Designing a minibinder against ADP-ribosyl-(dinitrogen reductase) hydrolase

The starting design is an 89-residue minibinder that rests two helices against its target, ADP-ribosyl-(dinitrogen reductase) hydrolase from Burkholderiales.

Target sequence, possibly one domain of the protein: MLVISEKIRQKIGDPSHGSVTDREVRECFLNRCGRVVCDDREEHRTDPATVWFVAETHVGRLLKIVYVEDEENIYLKTAYPATKTIQDIFDLHGN

Starting design: GRKIRLDLKTGKVEISDSEKPDASVKKAIKLAKLWGELIAELIASLKSERARREFFEKTRRNLEKLLSYRGVEAKVHINEEAIEITILN

This is the structural model for those sequences.
Amino acid sequence: MLVISEKIRQKIGDPSHGSVTDREVRECFLNRCGRVVCDDREEHRTDPATVWFVAETHVGRLLKIVYVEDEENIYLKTAYPATKTIQDIFDLHGN
Amino acid sequence: GRKIRLDLKTGKVEISDSEKPDASVKKAIKLAKLWGELIAELIASLKSERARREFFEKTRRNLEKLLSYRGVEAKVHINEEAIEITILN
């Protein structure tokens, strides 16, 4: 199941964070290519690992989606518009 | 091949060879459940039968691609009633 807590929903929906809706996040999960990047650049990795991807909403808005996943659920950690730099990192390092 | 059917109304999953699902079947079940949730949330806002048909076709292709990326070669059928996944490998 995809879990978006009320705290996360309020954070990503804040205009200062990019005004990302619950619906837009769900569209991105449908549209993802399957590649992810580990959000841990050093040995301080979470367990389960935090990962992210870039995908389009149905109207073409590019978002970075950050989540963790266990056996049963995907937990959204954050989402915001993907900058050019984020897109380039995803294109280069996505697995 | 091994087959999985998720009923979109009930969320119930049936598998054709039920004693011990392997890793590929488990991945397919997890993704089918996610796709069912996403379809349920998104389809109600689609305005026309054309938009719904295009949505189902895109969603089917994306599930096949994602499964393939995860090492599961599968054929997917999706309609208003069910998601059906046939694992080919």

On the binder's first helix, Trp35, Leu38, Glu41, Leu42 and Ser45 lie along a target helix carrying Arg23, Arg26, Glu27, Phe29 and Leu30. Binder Glu37 reaches target Met1, Leu2 and Arg26, and binder Lys30 forms a salt bridge with target Glu69. From the second helix, Phe55 and Asn62 also meet target Leu30, while Tyr69 and Arg70 face the target loop running from Arg32 to Arg35.

All structures and binding outcomes here are computed, not measured. Each new design is made from the best design so far and compared with it.

Design 1. What does Tyr69→Arg do on the binder's second helix? Prediction: the design ranks far worse. Tyrosine lies against target Gly34, Arg35 and Asn95 and hydrogen-bonds to the Asn95 backbone. With arginine, the binder cannot be placed reliably. Losing the ring and bringing a positive charge near target Arg35 may both contribute.

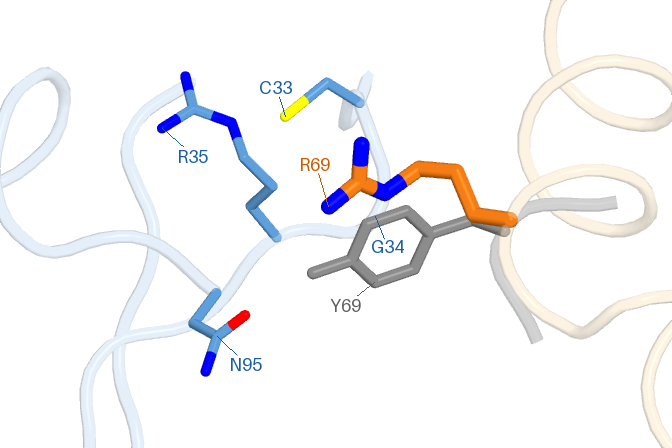
Tyr69→Arg near target Gly34, Arg35 and Asn95, with the old side chain gray, the new one orange and target residues blue. In every panel, a dashed line is a polar contact in that particular model; a bond that most other predictions lack is treated as absent in the text.

Design 2. How does Leu38→Trp fare on the first helix? Prediction: predicted binding is much weaker. Leucine nestles against target Arg26, Phe29 and Leu30, whereas the variant has no dependable bound arrangement. Tryptophan is also hydrophobic, but probably too bulky for this space.

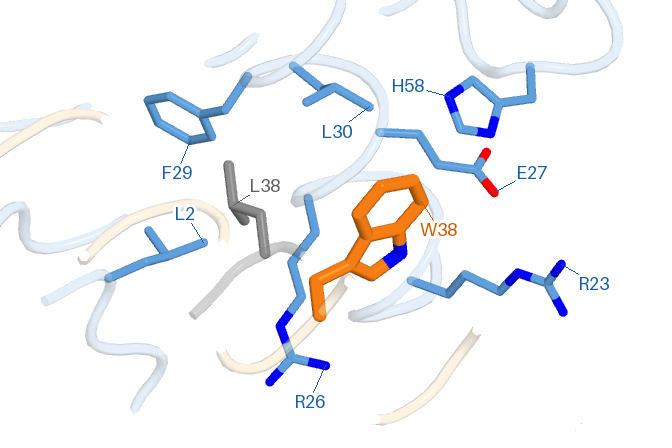
Leu38→Trp beside target Arg26, Phe29 and Leu30.

Design 3. What follows from Asn62→Ser, an exchange of polar side chains? Prediction: predicted affinity decreases sharply. Asparagine hydrogen-bonds from the second helix to the backbone of target Leu30. Serine may be too short to reach it, although the variant's placement is too uncertain to tell.

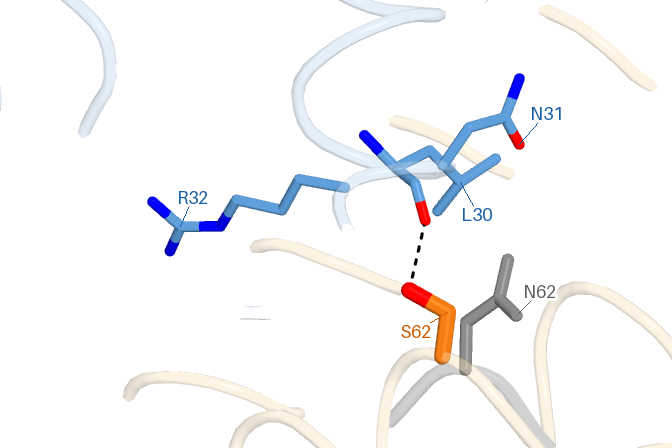
Asn62→Ser near target Leu30, Asn31 and Arg32.

Design 4. Does Lys58→Arg, which keeps the positive charge, make a difference? Prediction: the design ranks better, and Arg58 is carried forward. Either side chain only grazes target Asn31 and His58. Elsewhere, binder Leu42 loses its backbone hydrogen bond to target Arg23, and binder Phe55 loses its packing against target His58. These contacts do not explain the gain.

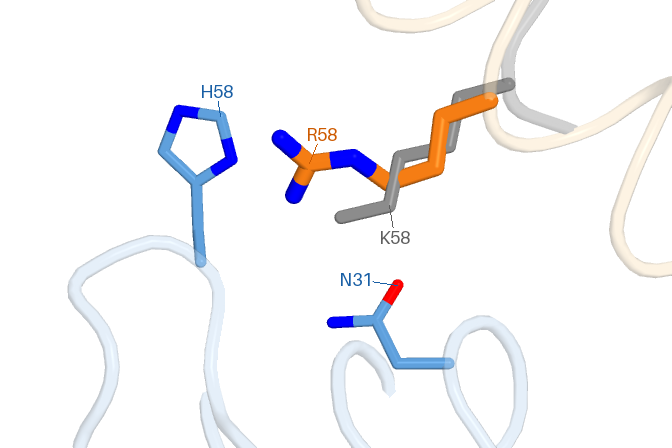
Lys58→Arg beside target Asn31 and His58.

Design 5. What happens with Leu34→Glu/Asn62→Gln, one substitution on each helix? Prediction: this design is predicted to bind far worse. Beforehand, Leu34 brushes target Leu2, Arg32 and Ile74, and Asn62 bonds to the target Leu30 backbone. Afterward, no trustworthy complex emerges. A charge near hydrophobic residues or an overlong amide could be responsible, and the pair cannot separate them.

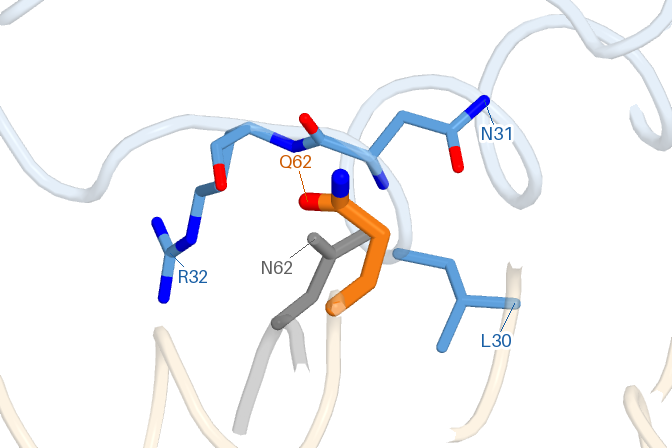
The Asn62→Gln substitution with target Leu30, Asn31 and Arg32.

Design 6. How does the smaller ring of Trp35→Phe affect the first helix's fit? Prediction: predicted binding is stronger, making this the best design so far. Phenylalanine leans on target Leu30 as tryptophan does, while the salt bridge from binder Glu37 to target Arg26 disappears. The smaller ring may sit more comfortably, but the contacts offer no clear reason.

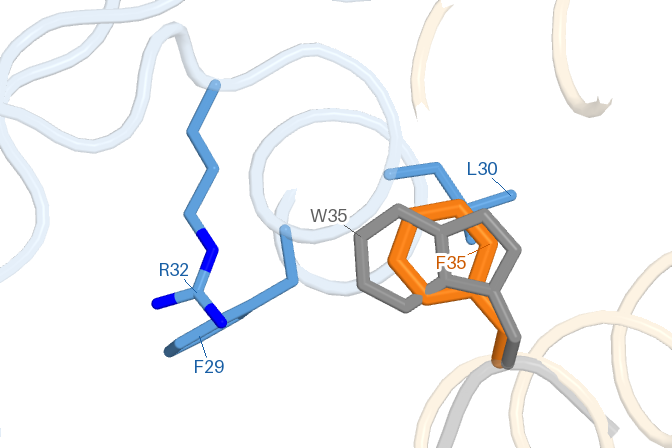
Trp35→Phe near target Phe29, Leu30 and Arg32.

Design 7. What if Asn62→Phe puts a ring on the second helix? Prediction: the design ranks far worse. Asparagine at this stage hydrogen-bonds to target Asn31 and the Leu30 backbone. Phenylalanine's side chain cannot make such bonds, and the variant finds no convincing position on the target, suggesting that this site needs a polar group of suitable reach.

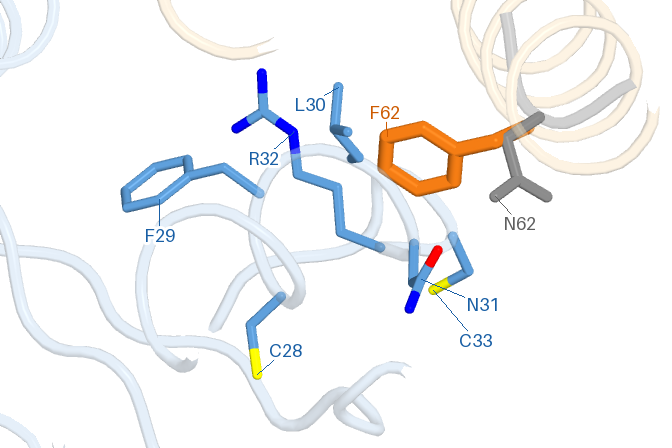
Asn62→Phe, superimposed on the earlier design's pose, near target Leu30 and Asn31.

Design 8. What comes of trading charge for hydrophobicity with Glu37→Ile? Prediction: predicted affinity decreases greatly. Isoleucine preserves glutamate's packing against target Met1 but gives up the hydrogen bond to the Leu2 backbone. That bond probably helps secure the target's first strand, where an exposed backbone group favors a polar partner.

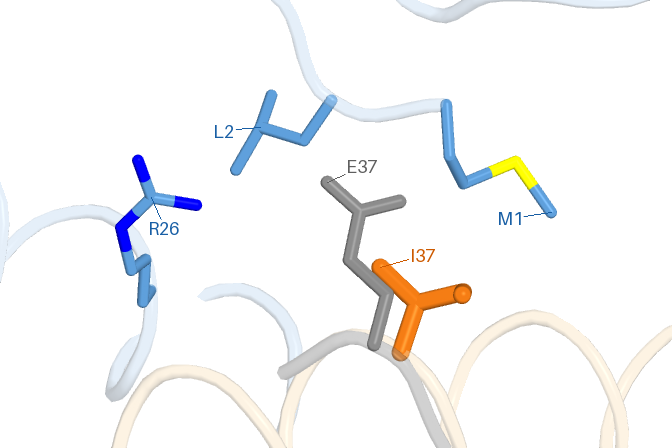
Glu37→Ile beside target Met1, Leu2 and Arg26.

Design 9. How does Leu34→Phe/Leu38→Asn fare, on neighboring turns of the first helix? Prediction: the design is predicted to bind better, and both substitutions are kept. Where Leu34 makes only glancing contact, Phe34 settles against target Met1, Leu2, Phe29 and Ile74. Asn38 lacks leucine's contact with target Phe29, but still lies against Arg26 and Leu30 and adds a hydrogen bond to Arg26. Elsewhere, binder Leu42 regains its backbone bond to target Arg23 but leaves Leu30, binder Glu41 loses a salt bridge to target Arg26, and binder Asn62 loses its bond to target Leu30. Fuller hydrophobic packing and the new bond to Arg26 may outweigh those losses, though neither substitution is isolated here.

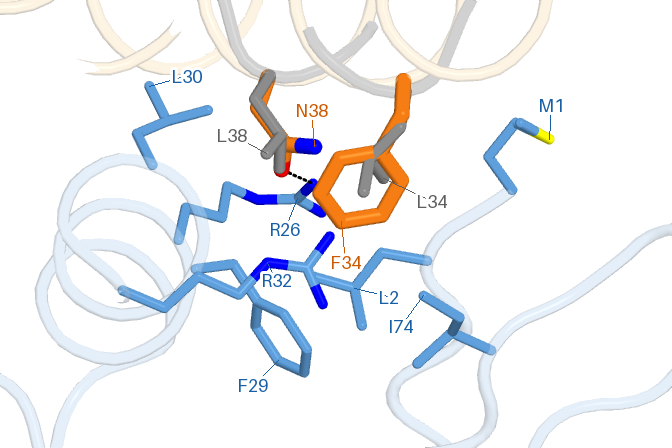
Leu34→Phe/Leu38→Asn among target Met1, Leu2, Arg26, Phe29, Leu30 and Ile74.

Design 10. What is the effect of Glu37→Ile/Tyr69→Trp? Prediction: predicted binding is far weaker. Ile37 still touches target Met1 but lacks glutamate's bond to the Leu2 backbone and its salt bridge to Arg26, present again in the best design so far. Tyr69 rests on target Gly34 and Arg35, while Trp69 holds no consistent contact. Given design 8, isoleucine could account for the drop, so tryptophan's share is unclear.

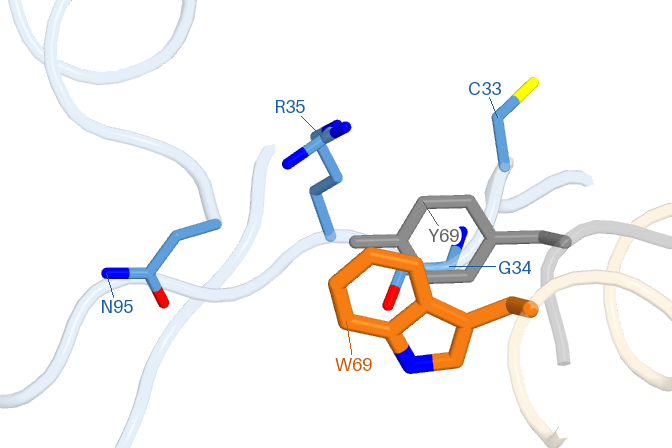
The Tyr69→Trp substitution near target Gly34, Arg35 and Asn95.

Design 11. What does Ser45→Glu do opposite target Arg23? Prediction: the design ranks about the same, and Ser45 stays. Serine's hydrogen bond to Arg23 gives way to a salt bridge and packing with that residue. The charge pair may only repay the cost of shedding water and immobilizing a longer side chain.

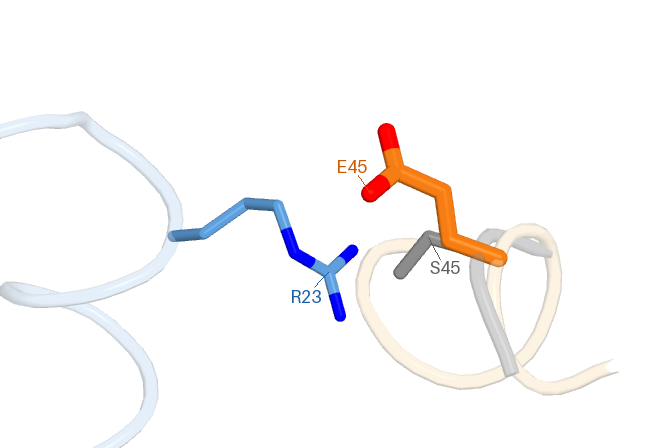
Ser45→Glu beside target Arg23.

Design 12. How does the first helix respond to Phe35→Ile/Leu42→Phe? Prediction: predicted affinity decreases steeply. Phe35 covers target Leu30, and Leu42 lies against target Arg23, Arg26 and Glu27. The variant's docking is too uncertain to assign new contacts. Both positions remain hydrophobic, so the trouble is probably shape, at either or both.

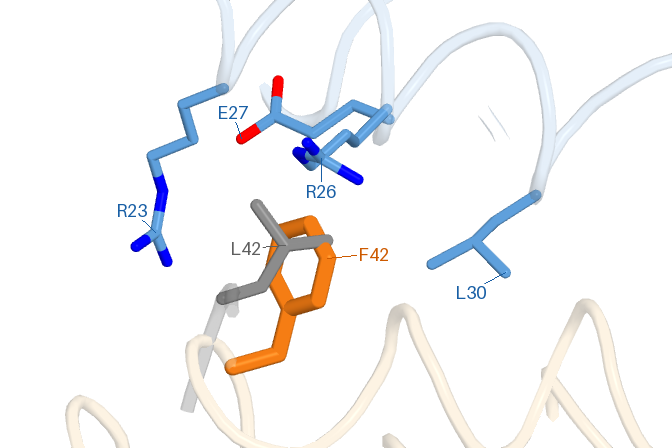
The Leu42→Phe substitution with target Arg23, Arg26, Glu27 and Leu30.

Design 13. What about Phe35→Tyr/Glu41→Arg, which adds a hydroxyl and reverses a charge? Prediction: predicted affinity increases, and both are carried forward. Tyr35 retains the ring's contact with target Leu30 and adds a hydrogen bond to its backbone, while binder Asn62 gains packing against target Asn31. Arg41 lies against target Arg26 as glutamate does, but now puts like charges together. The new hydrogen bond may outweigh that repulsion, although neither substitution is tested alone.

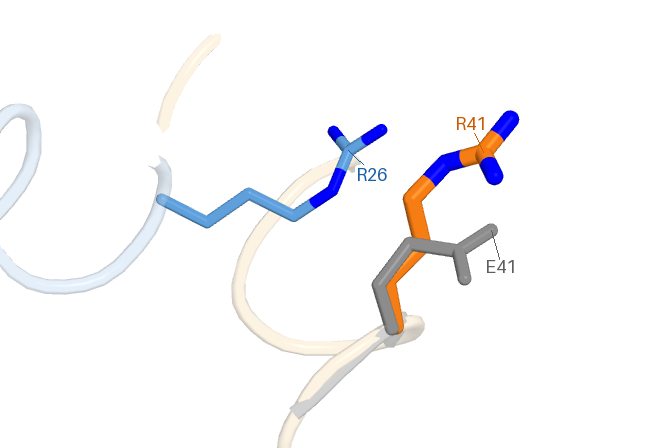
The Glu41→Arg substitution beside target Arg26.

Design 14. What happens when Asn62→Glu/Arg70→Glu makes the second helix more acidic? Prediction: the design ranks far worse. Asn62 touches and hydrogen-bonds to target Asn31, while Arg70 sits near the similarly charged target Arg32. Glu70 could in principle attract Arg32, but the variant has no reliable binding mode. Losing Asn62 is a plausible cause, given designs 3 and 7, and the effect of Glu70 remains unknown.

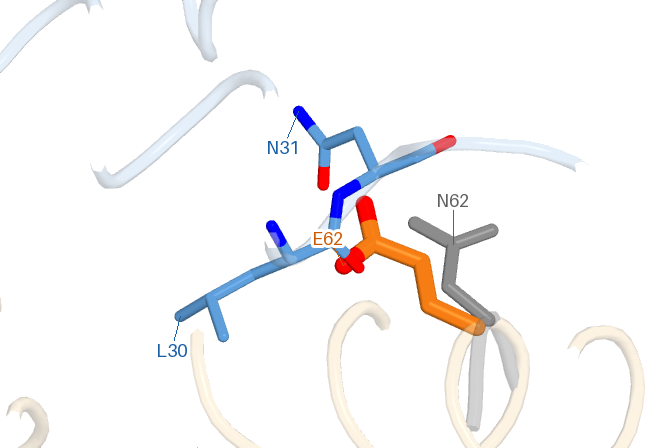
The Asn62→Glu substitution, overlaid on the earlier design's pose, near target Leu30 and Asn31.

Design 15. What does Phe34→Leu, a return to the starting residue, do now? Prediction: predicted binding is weaker. Phenylalanine spans target Leu2, Phe29 and Ile74, while leucine keeps only Ile74. This single reversal shows that Phe34 contributes in the current design, probably by covering more of that hydrophobic patch.

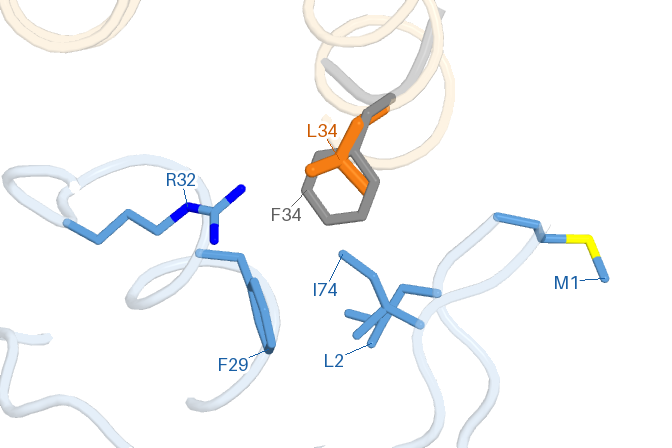
Phe34→Leu near target Leu2, Phe29 and Ile74.

Design 16. And Phe34→Val at the same position? Prediction: the design is predicted to bind much worse. Valine likewise holds target Ile74 and loses Leu2 and Phe29. Binder Lys30 gains packing against target Glu69, and binder Asn62 trades packing against target Asn31 for a bond to the Leu30 backbone. The trend from phenylalanine through leucine to valine suggests that size and reach matter here.

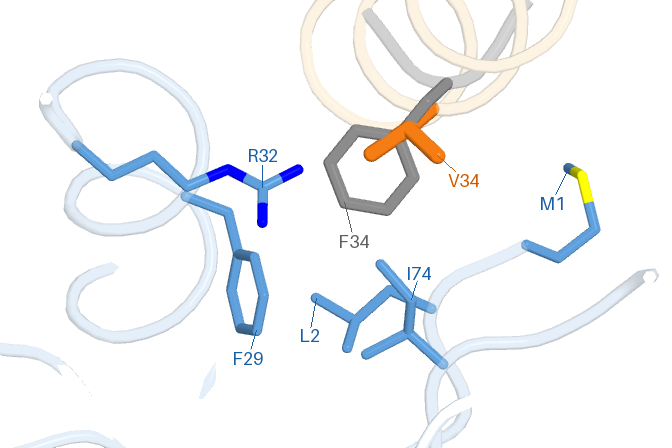
Phe34→Val with target Leu2, Phe29 and Ile74.

Design 17. How does the unbranched chain of Leu42→Met perform? Prediction: the design ranks far worse. Leucine contacts target Arg23, Arg26 and Glu27, but methionine retains only Glu27, and binder Asn38 stops packing against target Arg26. Leucine's compact branch may better match the nonpolar stems of these charged target side chains.

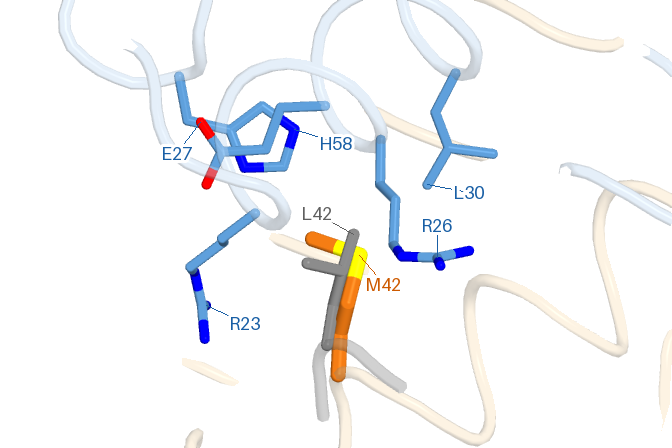
Leu42→Met beside target Arg23, Arg26 and Glu27.

Design 18. What does Leu66→Met/Tyr69→Phe do opposite the target loop? Prediction: predicted binding is essentially unchanged, and neither substitution is kept. Met66 presses against target Arg32 and Gly34, which leucine only skims, and Phe69 preserves tyrosine's contacts with target Gly34 and Arg35. Binder Asn62 loses its packing against target Asn31, and binder Arg70 is no longer close to target Arg32. Tyrosine's hydroxyl may be dispensable, or gains and losses may cancel.

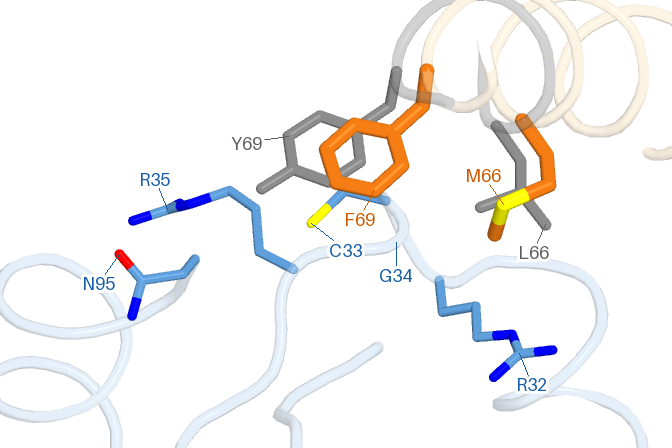
Leu66→Met/Tyr69→Phe near target Arg32, Gly34 and Arg35.

Design 19. How does Leu42→Phe fare on its own? Prediction: predicted binding is much weaker. Phenylalanine keeps leucine's contacts with target Arg23, Arg26 and Glu27 and adds Leu30, yet binder Asn38 loses its packing against target Arg26. Methionine brings the same loss, so replacing Leu42 may disturb the fit of its neighbor.

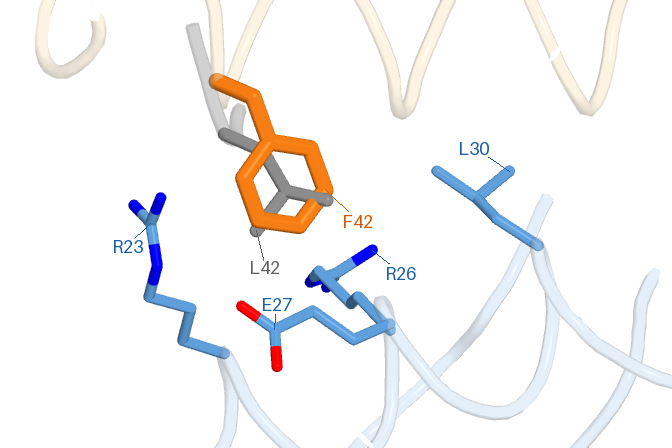
Leu42→Phe among target Arg23, Arg26, Glu27 and Leu30.

The best design overall is design 13, which carries Leu34→Phe/Trp35→Tyr/Leu38→Asn/Glu41→Arg/Lys58→Arg. It ranks far better than the start, and its interface is predicted with confidence.

Final sequence: GRKIRLDLKTGKVEISDSEKPDASVKKAIKLAKFYGENIARLIASLKSERARREFFERTRRNLEKLLSYRGVEAKVHINEEAIEITILN

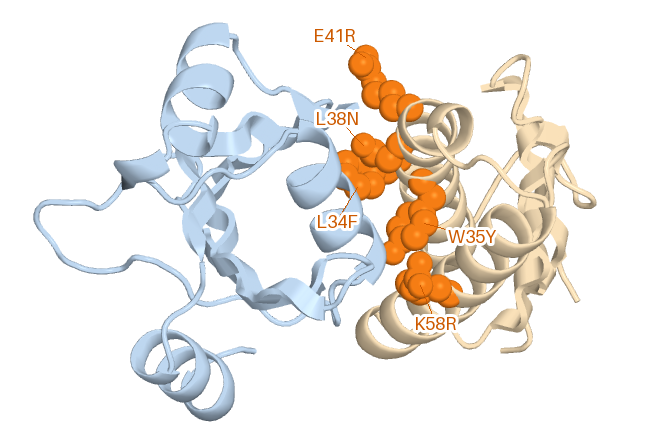
The final complex, with the target pale blue, the binder pale orange and side chains that differ from the start as orange spheres.

For this target, the predictions favor a binder whose first helix combines fitted hydrophobic packing with hydrogen bonds to the target backbone. Binder position 34 prefers phenylalanine over target Leu2, Phe29 and Ile74. Binder position 35 suits a single aromatic ring on target Leu30, with tyrosine also reaching the backbone. Binder Glu37 supplies a polar partner for the target Leu2 backbone, and the moderately sized Asn38 and Leu42 fit together around target Arg26.

On the second helix, the predictions favor Asn62 beside target Leu30 and Asn31, and Tyr69, or perhaps phenylalanine, against target Gly34 and Arg35. Binder Arg58 helps for no evident reason, Arg41 is accepted alongside Tyr35, and position 45 takes serine or glutamate about equally.

The substitutions the predictions disfavor are smaller side chains at binder position 34, isoleucine at 37, tryptophan at 38, methionine or phenylalanine at 42, arginine at 69, and serine or phenylalanine at 62. An added contact or salt bridge does not by itself raise predicted affinity, so each substitution is best judged together with its effect on its neighbors.